Mutating a minibinder against a ribbon-helix-helix protein

The target was a ribbon-helix-helix domain-containing protein from Alphaproteobacteria.

Target sequence: MTETPVHSNSSITKRSIYISGHRTSISLETAFWIKLKEICTDKGVSINECITQIDNRRIHKSEPNLSSAIRVFILNYIQKNNLSK

Starting binder: SSEEEFQALLQQFISLLIRREENRINPRAQSAEEEARLKKQIIALGAQVYAMAPPVVPSDENPIELLQLGSILVADILNDDAADDDDDEESSS

This is the structural model for those sequences.
């Protein structure tokens, strides 16, 4: 009767991340969190460090949508690896 | 041949998804009407990519990851109310 118990990969997971002296709430799909962790591990940095780097690269740091910046980073990272030789 | 065509379509699909996310970062960069057109382009191109995906996933794991993440974002768009950054927390002063 019970369906598969999972919203796992498409489910939004909200995490509170402390960056640059303040708290930021970040909502990402679980699959994006998983991939972000993999990328951070590959780079040898924590998720907090990785997100801080992404935040620092934004032209308009007062912009509120860090979640979208993280998605862009992840997609670009994977696309570069898929297409680069 | 069809692998090259698949890779080209996949690249285009992912690029449109990236564009959509970039517009959410800077909401004044694109009108709501242009955003609606972009969403429709993403859905149409995604349908093409998925129509080709199973026969073309020959050896690389990266295309699988892009398809997985892309399908999640397309599902968000198809939900229509997917412009839901309601949960985003503003940096407070």
């Amino acid at each position: 009767m019970t369906e598969t118990p999972v919203h796992s990969n498409s489910s939004i997971t909200k995490r509170s991340i402390y960056i640059s002296g303040h708290r930021t709430s970040i909502s990402l799909e679980t699959a994006f969190w998983i991939k972000l962790k993999e990328i951070c591990t590959d780079k040898g940095v924590s998720i907090n460090e990785c997100i801080t780097q992404i935040d620092n690269r934004r032209i308009h740091k007062s912009e509120p949508n860090l979640s979208s910046a993280i998605r862009v980073f992840i997609l670009n990272y994977i696309q570069k690896n898929n297409l680069s030789k | 041949s069809s692998e090259e065509e698949f890779q080209a379509l996949l690249q285009q699909f992912i690029s449109l998804l990236i564009r959509r996310e970039e517009n959410r970062i800077n909401p004044r960069a694109q009108s709501a009407e242009e955003e609606a057109r972009l969403k429709k382009q993403i859905i149409a191109l995604g349908a093409q990519v998925y129509a080709m995906a199973p026969p073309v996933v020959p050896s690389d794991e990266n295309p699988i990851e892009l398809l997985q993440l892309g399908s999640i974002l397309v599902a968000d768009i198809l939900n229509d109310d997917a412009a839901d950054d309601d949960d985003d927390e503003e940096s407070s002063s």

All structures and outcomes here were predicted by a model, and none was tested experimentally.

The first variant was p.Ser2Arg/p.Gln11Asn/p.Asn62Pro/p.Ser91Asp. Binder Gln11, in helix 1, lay against target Gln79 and Leu83 and made a backbone hydrogen bond to Gln79. Binder Asn62, in helix 3, rested on target Asn82, while both serines were free. Predicted binding was essentially unchanged. Asn11 added a hydrogen bond to target Gln79 but left Leu83, and Pro62 made no lasting contact, so gains and losses may have cancelled.

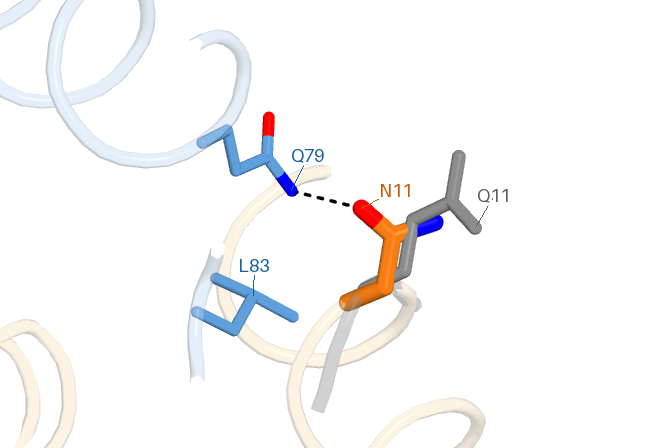
Binder p.Gln11Asn beside target Gln79 and Leu83, with the old side chain gray, the new one orange and target residues blue. Throughout, dashed lines are the polar contacts of just the one model drawn; a bond that most other predictions lack is treated as absent in the text.

In p.Ser15Leu/p.Ile18Leu/p.Pro63His/p.Leu73Tyr, binder Ile18 had been nestled against target Val72, Leu75 and Asn76, and binder Leu73 against target Phe32. Binder Ser15 and Pro63 only grazed target Gln79 and Asn82, respectively. This variant was far less likely to bind than the starting design, by the model, which could not place it reliably. Altered branching at 18 or a bulky, more polar ring at 73 might have spoiled the hydrophobic fit, but there were no dependable contacts to check.

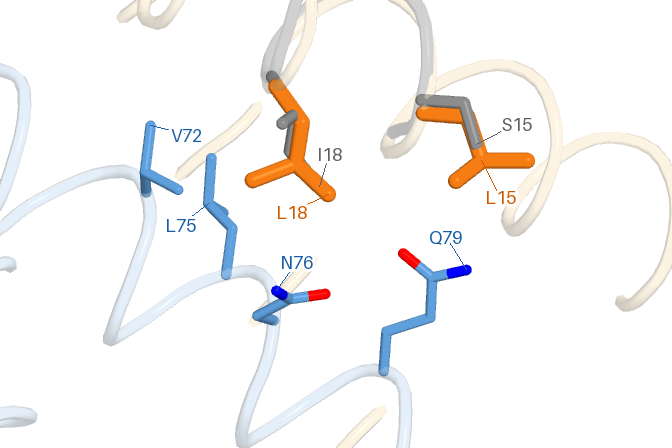
Binder p.Ile18Leu and p.Ser15Leu with target Val72, Leu75, Asn76 and Gln79.

Next came p.Arg24Asn/p.Glu65Met/p.Leu69Lys/p.Asp87Trp. Binder Arg24 sat near the like-charged target Arg71, binder Glu65 formed a salt bridge with target Lys35, and binder Leu69 lay on target Ala31, Phe32 and Leu75. Asp87 was free in the binder's tail. The modelled interface deteriorated sharply, and the binder adopted a different pose. Asn24 made a backbone hydrogen bond to target Asn65, while Met65 and Lys69 held on to nothing. I suspect Lys69 most, since burying a charge in a nonpolar patch is costly, though it was not tested alone.

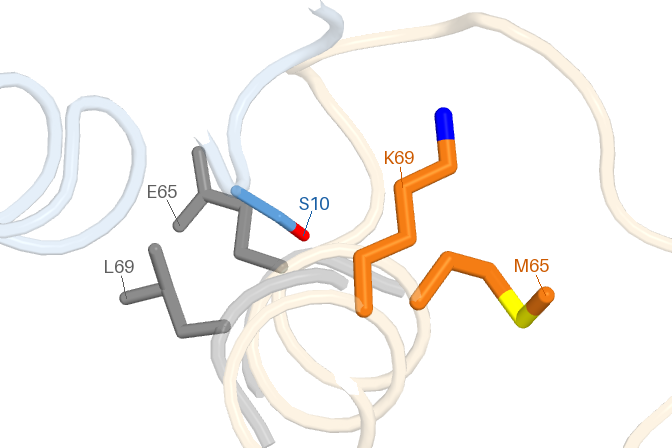
Binder p.Leu69Lys and p.Glu65Met with target Ser10, the old binder superimposed on the new pose.

The variant p.Pro63Tyr/p.Glu89Ser replaced a binder proline that brushed target Asn82 and a tail glutamate with no partner. It came out about level in the prediction. Neither new residue engaged the target, and binder Gln7 and Leu66 lost their contacts with target Asn82, apparently at little cost.

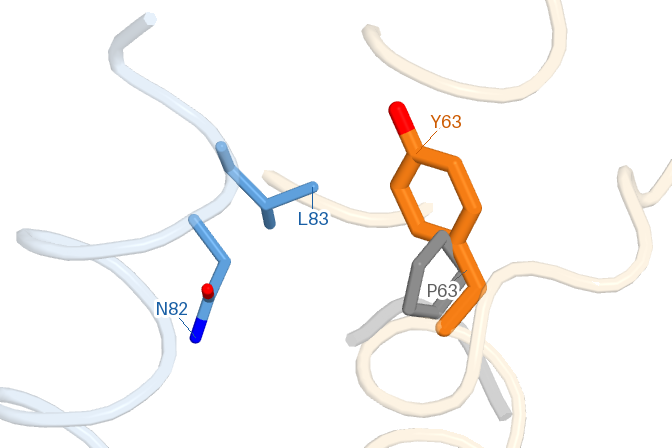
Binder p.Pro63Tyr near target Asn82 and Leu83.

Both mutations in p.Asp85Tyr/p.Glu89Asn fell in the binder's acidic tail, at residues with no persistent target contact. The model saw no real difference. The replacements also stayed clear of the target, suggesting that these charges contributed little.

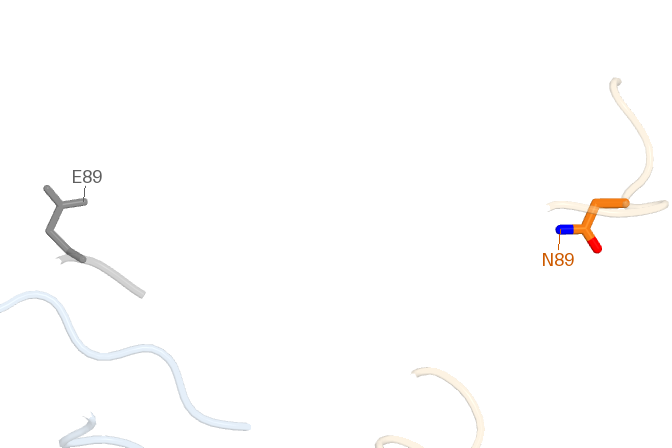
Binder p.Glu89Asn, with the old binder superimposed on the new pose and no target residue near enough to show.

With p.Arg24Leu/p.Glu65Leu/p.Ile72Ser/p.Asp85Thr, the changes took in binder Arg24 beside target Arg71, binder Glu65 paired with target Lys35, and the free tail residue Asp85. Binder Ile72, in helix 3, had covered target Asn9, Ser10 and Glu29. The combination was predicted to diminish binding. Ser72 no longer reached target Asn9, Leu65 only skimmed target Lys35, and Leu24 scarcely met the target. Binder Gln11, Ile18 and Leu66 also lost some packing. Less buried surface probably outweighed any relief from separating the arginines.

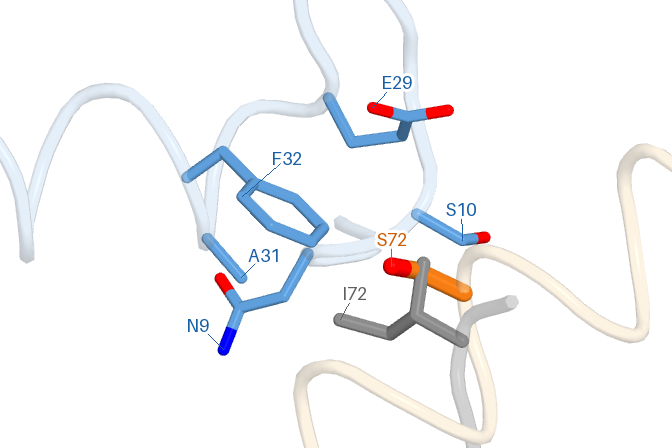
Binder p.Ile72Ser with target Asn9, Ser10, Glu29, Ala31 and Phe32.

In p.Leu17Asp/p.Leu66Met, binder Leu17 had lightly touched target Leu75, and binder Leu66 had leaned on target Ile78 and Asn82. The variant came out far behind in the prediction, with no trustworthy binding mode. Aspartate is a poor helix former and would have put a charge near target Leu75, which makes it a plausible cause. The more flexible Met66 could also have contributed.

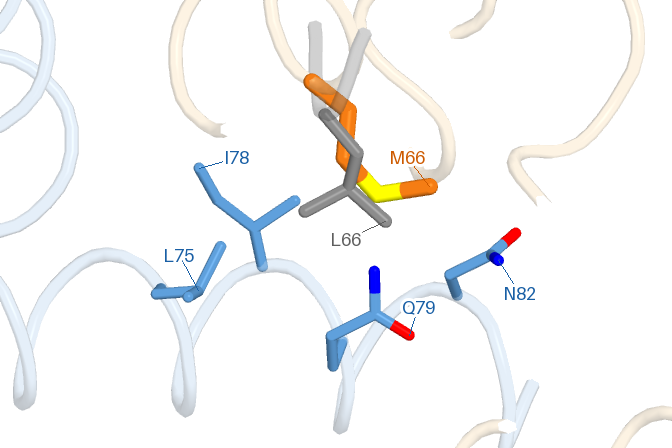
Binder p.Leu66Met with target Leu75, Ile78, Gln79 and Asn82.

The pair p.Glu65Lys/p.Asp88Arg reversed two binder charges. Glu65 had bridged to target Lys35 while sitting near the negative target Glu38, and Asp88 had no partner. By the model, binding was about as likely as before. Lys65 still lay along target Lys35 despite their like charges. The salt bridge therefore looked dispensable, perhaps because glutamate had been both attracted and repelled there.

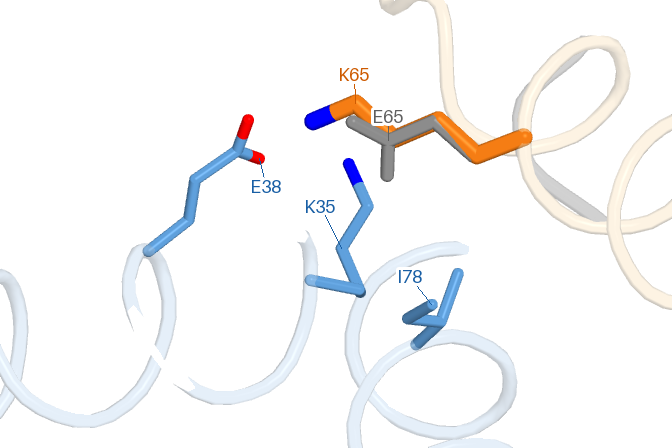
Binder p.Glu65Lys with target Lys35, Glu38 and Ile78.

Then came p.Ser15Asn/p.Pro63Ser, at binder residues that only just reached target Gln79 and Asn82, respectively. The modelled interface improved, and this variant replaced the starting design as the current lead. Asn15 hydrogen-bonded to target Gln79, whereas Ser63 remained at the fringe of target Asn82. Binder Ile18 slipped off target Asn76, and binder Leu66 off Asn82. The longer reach of asparagine and its amide pairing offer a likely explanation, although removing the proline may also have mattered.

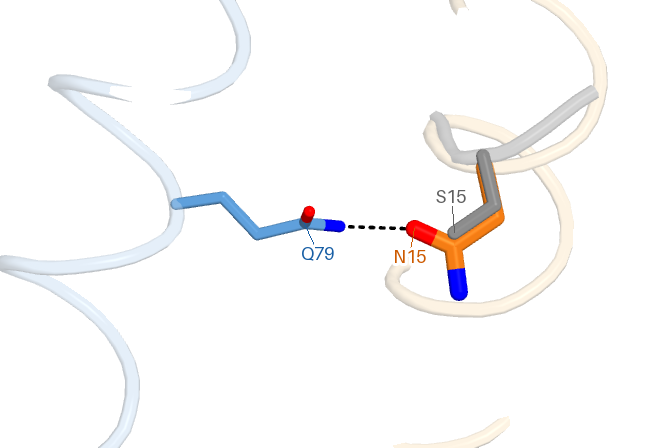
Binder p.Ser15Asn beside target Gln79.

On that background, p.Ser2Arg/p.Asp76Ala changed the binder's free Ser2 and its Asp76, which sat near the like-charged target Glu29. Predicted binding held steady. Neither new residue contacted the target, so the repulsion that alanine removed had probably been mild.

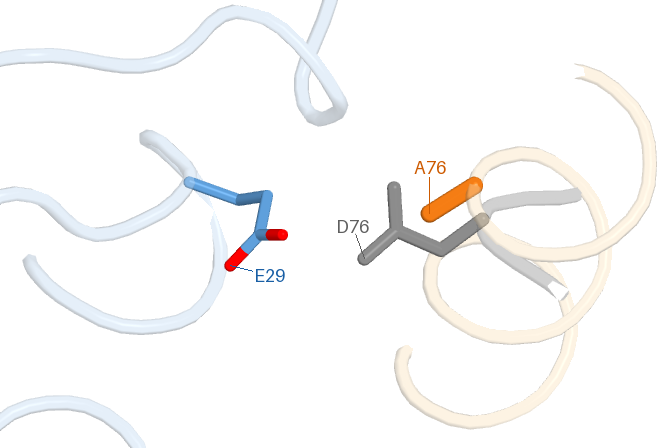
Binder p.Asp76Ala near target Glu29.

The next variant was p.Gln11Asn/p.Ile43Val/p.Asn62Ser/p.Asp84Glu. In the current lead, binder Gln11 only brushed target Gln79 and Leu83, and binder Asn62 rested against target Ile78 and Asn82. Binder Ile43 and Asp84 were off the interface. These mutations were predicted to boost binding, and all four were carried forward into the new lead. Asn11 formed hydrogen bonds with target Gln79 and lay against Leu83, while Ser62 hydrogen-bonded to target Asn82. Binder Ile18 and Leu66 regained their lost packing, and binder Glu65 reached target Ile78. Shorter polar side chains may have let the helices sit closer. Asn11 had brought no net gain alongside Pro62 earlier, so any benefit from it seemed to depend on its company.

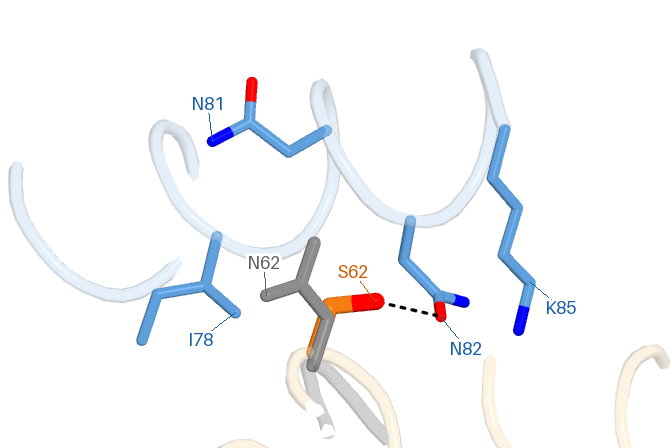
Binder p.Asn62Ser with target Ile78, Asn81, Asn82 and Lys85.

Both substitutions in p.Arg24Lys/p.Glu65Asp preserved charge. Binder Arg24 had been near target Arg71, and binder Glu65 had touched target Ile78 and bridged to Lys35. The variant roughly tied with the current lead in the prediction. Lys24 faced the same repulsion and Asp65 kept the same partners, as might be expected from such similar chemistry.

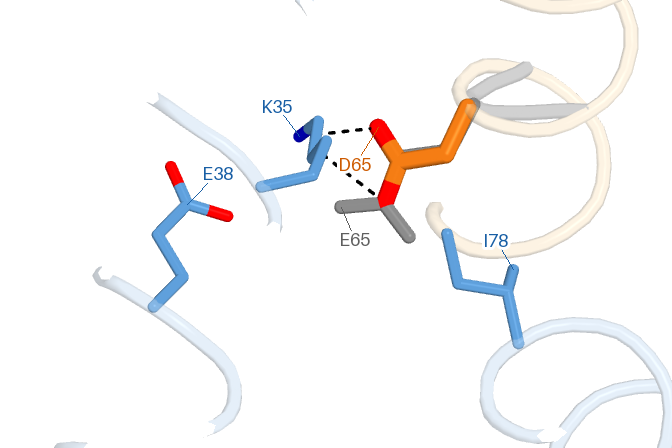
Binder p.Glu65Asp with target Lys35, Glu38 and Ile78.

In p.Tyr50Phe/p.Leu78Glu, the binder residues belonged to helices 2 and 3, and neither had a regular target contact. The modelled interface was no better or worse. Phe50 and Glu78 stayed away from the target too, which probably explained the tolerance.

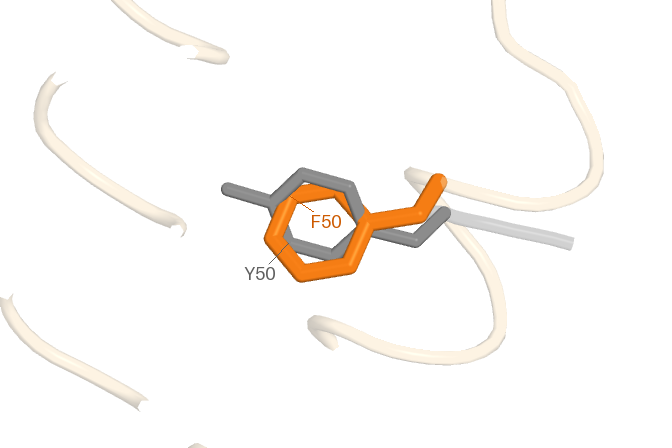
Binder p.Tyr50Phe, with no target residue close enough to draw.

The variant p.Glu35Thr/p.Ile64Leu also altered binder residues in helices 2 and 3 that did not engage the target. It made little difference to predicted binding, and neither replacement found a partner. Even between the interface residues Ser63 and Glu65, binder position 64 accepted a change of shape.

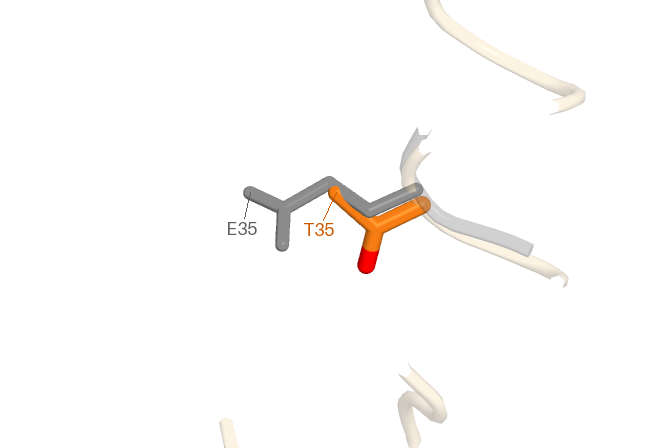
Binder p.Glu35Thr, with no target residue within drawing range.

For p.Asn26Asp/p.Leu78Glu, the binder's loop residue Asn26 had rested on target Glu63, and binder Leu78 was again free. The prediction was about even with the current lead. Asp26 lost the contact, possibly repelled by the glutamate, which suggested that this peripheral touch was worth little.

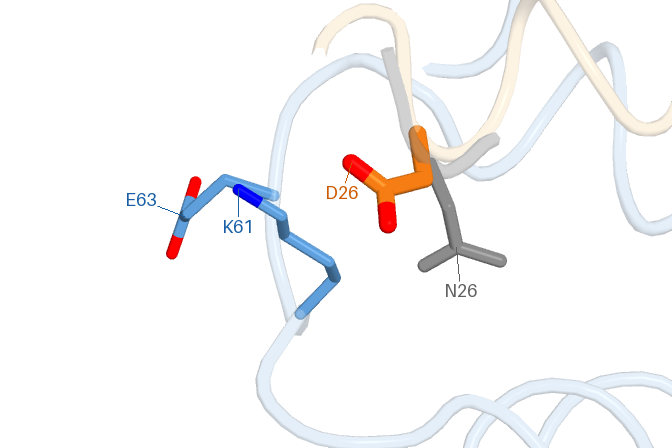
Binder p.Asn26Asp near target Lys61 and Glu63.

Next was p.Ile18Met/p.Glu21Gln/p.Ser62Ala/p.Leu73Phe. Binder Ile18 lay on target Leu75 and Asn76, and binder Glu21 had a hydrogen bond to target Ser68 and a salt bridge to Arg71. Binder Ser62 hydrogen-bonded to target Asn82, and binder Leu73 met target Phe32. By the model, this variant was much less likely to bind. Yet Met18 added target Val72, Phe73 added target Arg71 and Leu75, and Gln21 hydrogen-bonded to both target Ser68 and Arg71. The salt bridge and the hydrogen bond from position 62 were gone, however, and binder Leu66 left target Asn82. Those losses, or crowding by the new side chains, may have outweighed the extra packing.

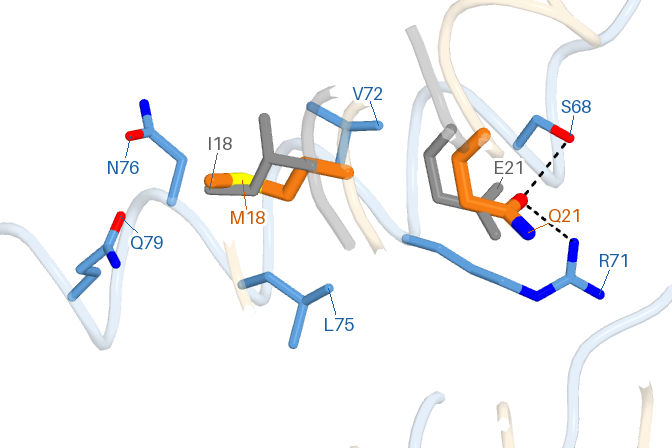
Binder p.Glu21Gln and p.Ile18Met with target Ser68, Arg71, Val72, Leu75, Asn76 and Gln79.

In p.Gln7Trp/p.Ile18Asn/p.Ile25Trp/p.Glu65Ile, binder Gln7 had hydrogen-bonded to target Asn82, and binder Ile18 had touched target Leu75 and Asn76. Binder Ile25 had covered target Ser68, Ala69 and Val72, while binder Glu65 had met target Lys35 and Ile78. The modelled interface deteriorated greatly. Trp25 added hydrogen bonds with target Asn65, Asn18 made one with target Asn76, and Ile65 touched only target Lys35. Trp7 merely rested on target Asn82, which also lost its hydrogen bonds to binder Ser62 and Ser63. Disrupting that network and placing a polar residue against target Val72 and Leu75 were both plausible causes.

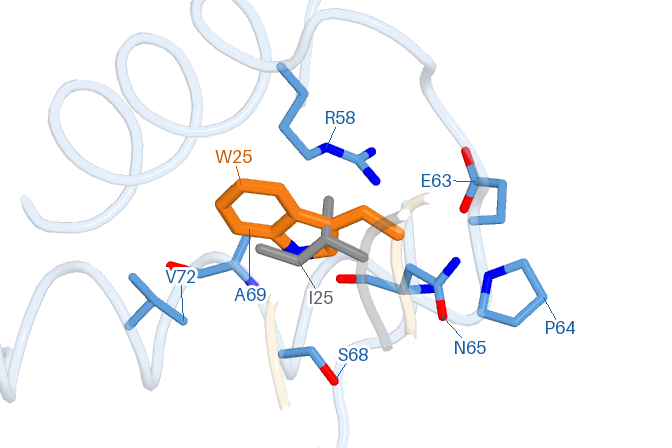
Binder p.Ile25Trp with target Arg58, Glu63, Pro64, Asn65, Ser68, Ala69 and Val72.

The best design overall was p.Gln11Asn/p.Ser15Asn/p.Ile43Val/p.Asn62Ser/p.Pro63Ser/p.Asp84Glu. It came out ahead of the starting binder in the prediction, with a confidently modelled interface.

Final binder: SSEEEFQALLNQFINLLIRREENRINPRAQSAEEEARLKKQIVALGAQVYAMAPPVVPSDESSIELLQLGSILVADILNDDAAEDDDDEESSS

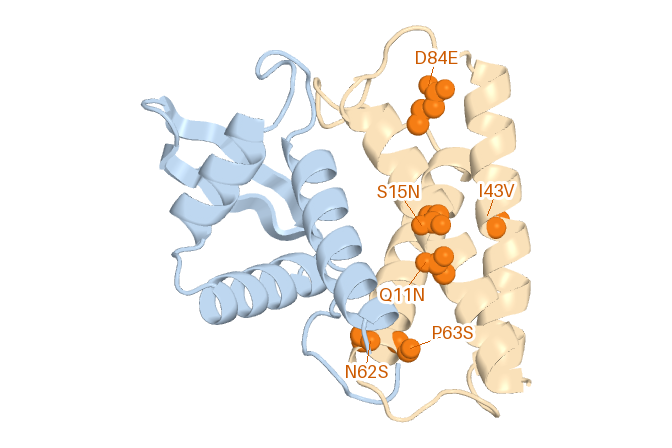
The whole final complex, with the target pale blue, the binder pale orange and side chains that differ from the start as orange spheres.

The predictions favored a binder that presented aliphatic side chains from helices 1 and 3. Binder Ile18 and Ile25 covered the target's surface from Ser68 to Asn76, binder Leu66 met target Ile78, and binder Leu69 and Leu73 lay around target Phe32, with binder Ile72 reaching the target's Asn9 and Ser10. Alongside this packing, they favored modest polar side chains: binder Asn11 and Asn15 for target Gln79, and binder Gln7, Ser62 and Ser63 for target Asn82. Binder Glu21 looked worth keeping for its salt bridge to target Arg71, whereas binder position 65 tolerated either charge, and the changes in helix 2 and the tail seemed to matter little.

The predictions argued against charges at binder positions 17 and 69, aromatic rings at 7, 25 and 73, a small polar residue at 72, and replacing Ile18. Each was tried only alongside other mutations, so these remain suspects without individual proof. Extra contacts alone did not secure better predicted binding, and the favored designs kept the aliphatic residues while adding hydrogen bonds at the edge.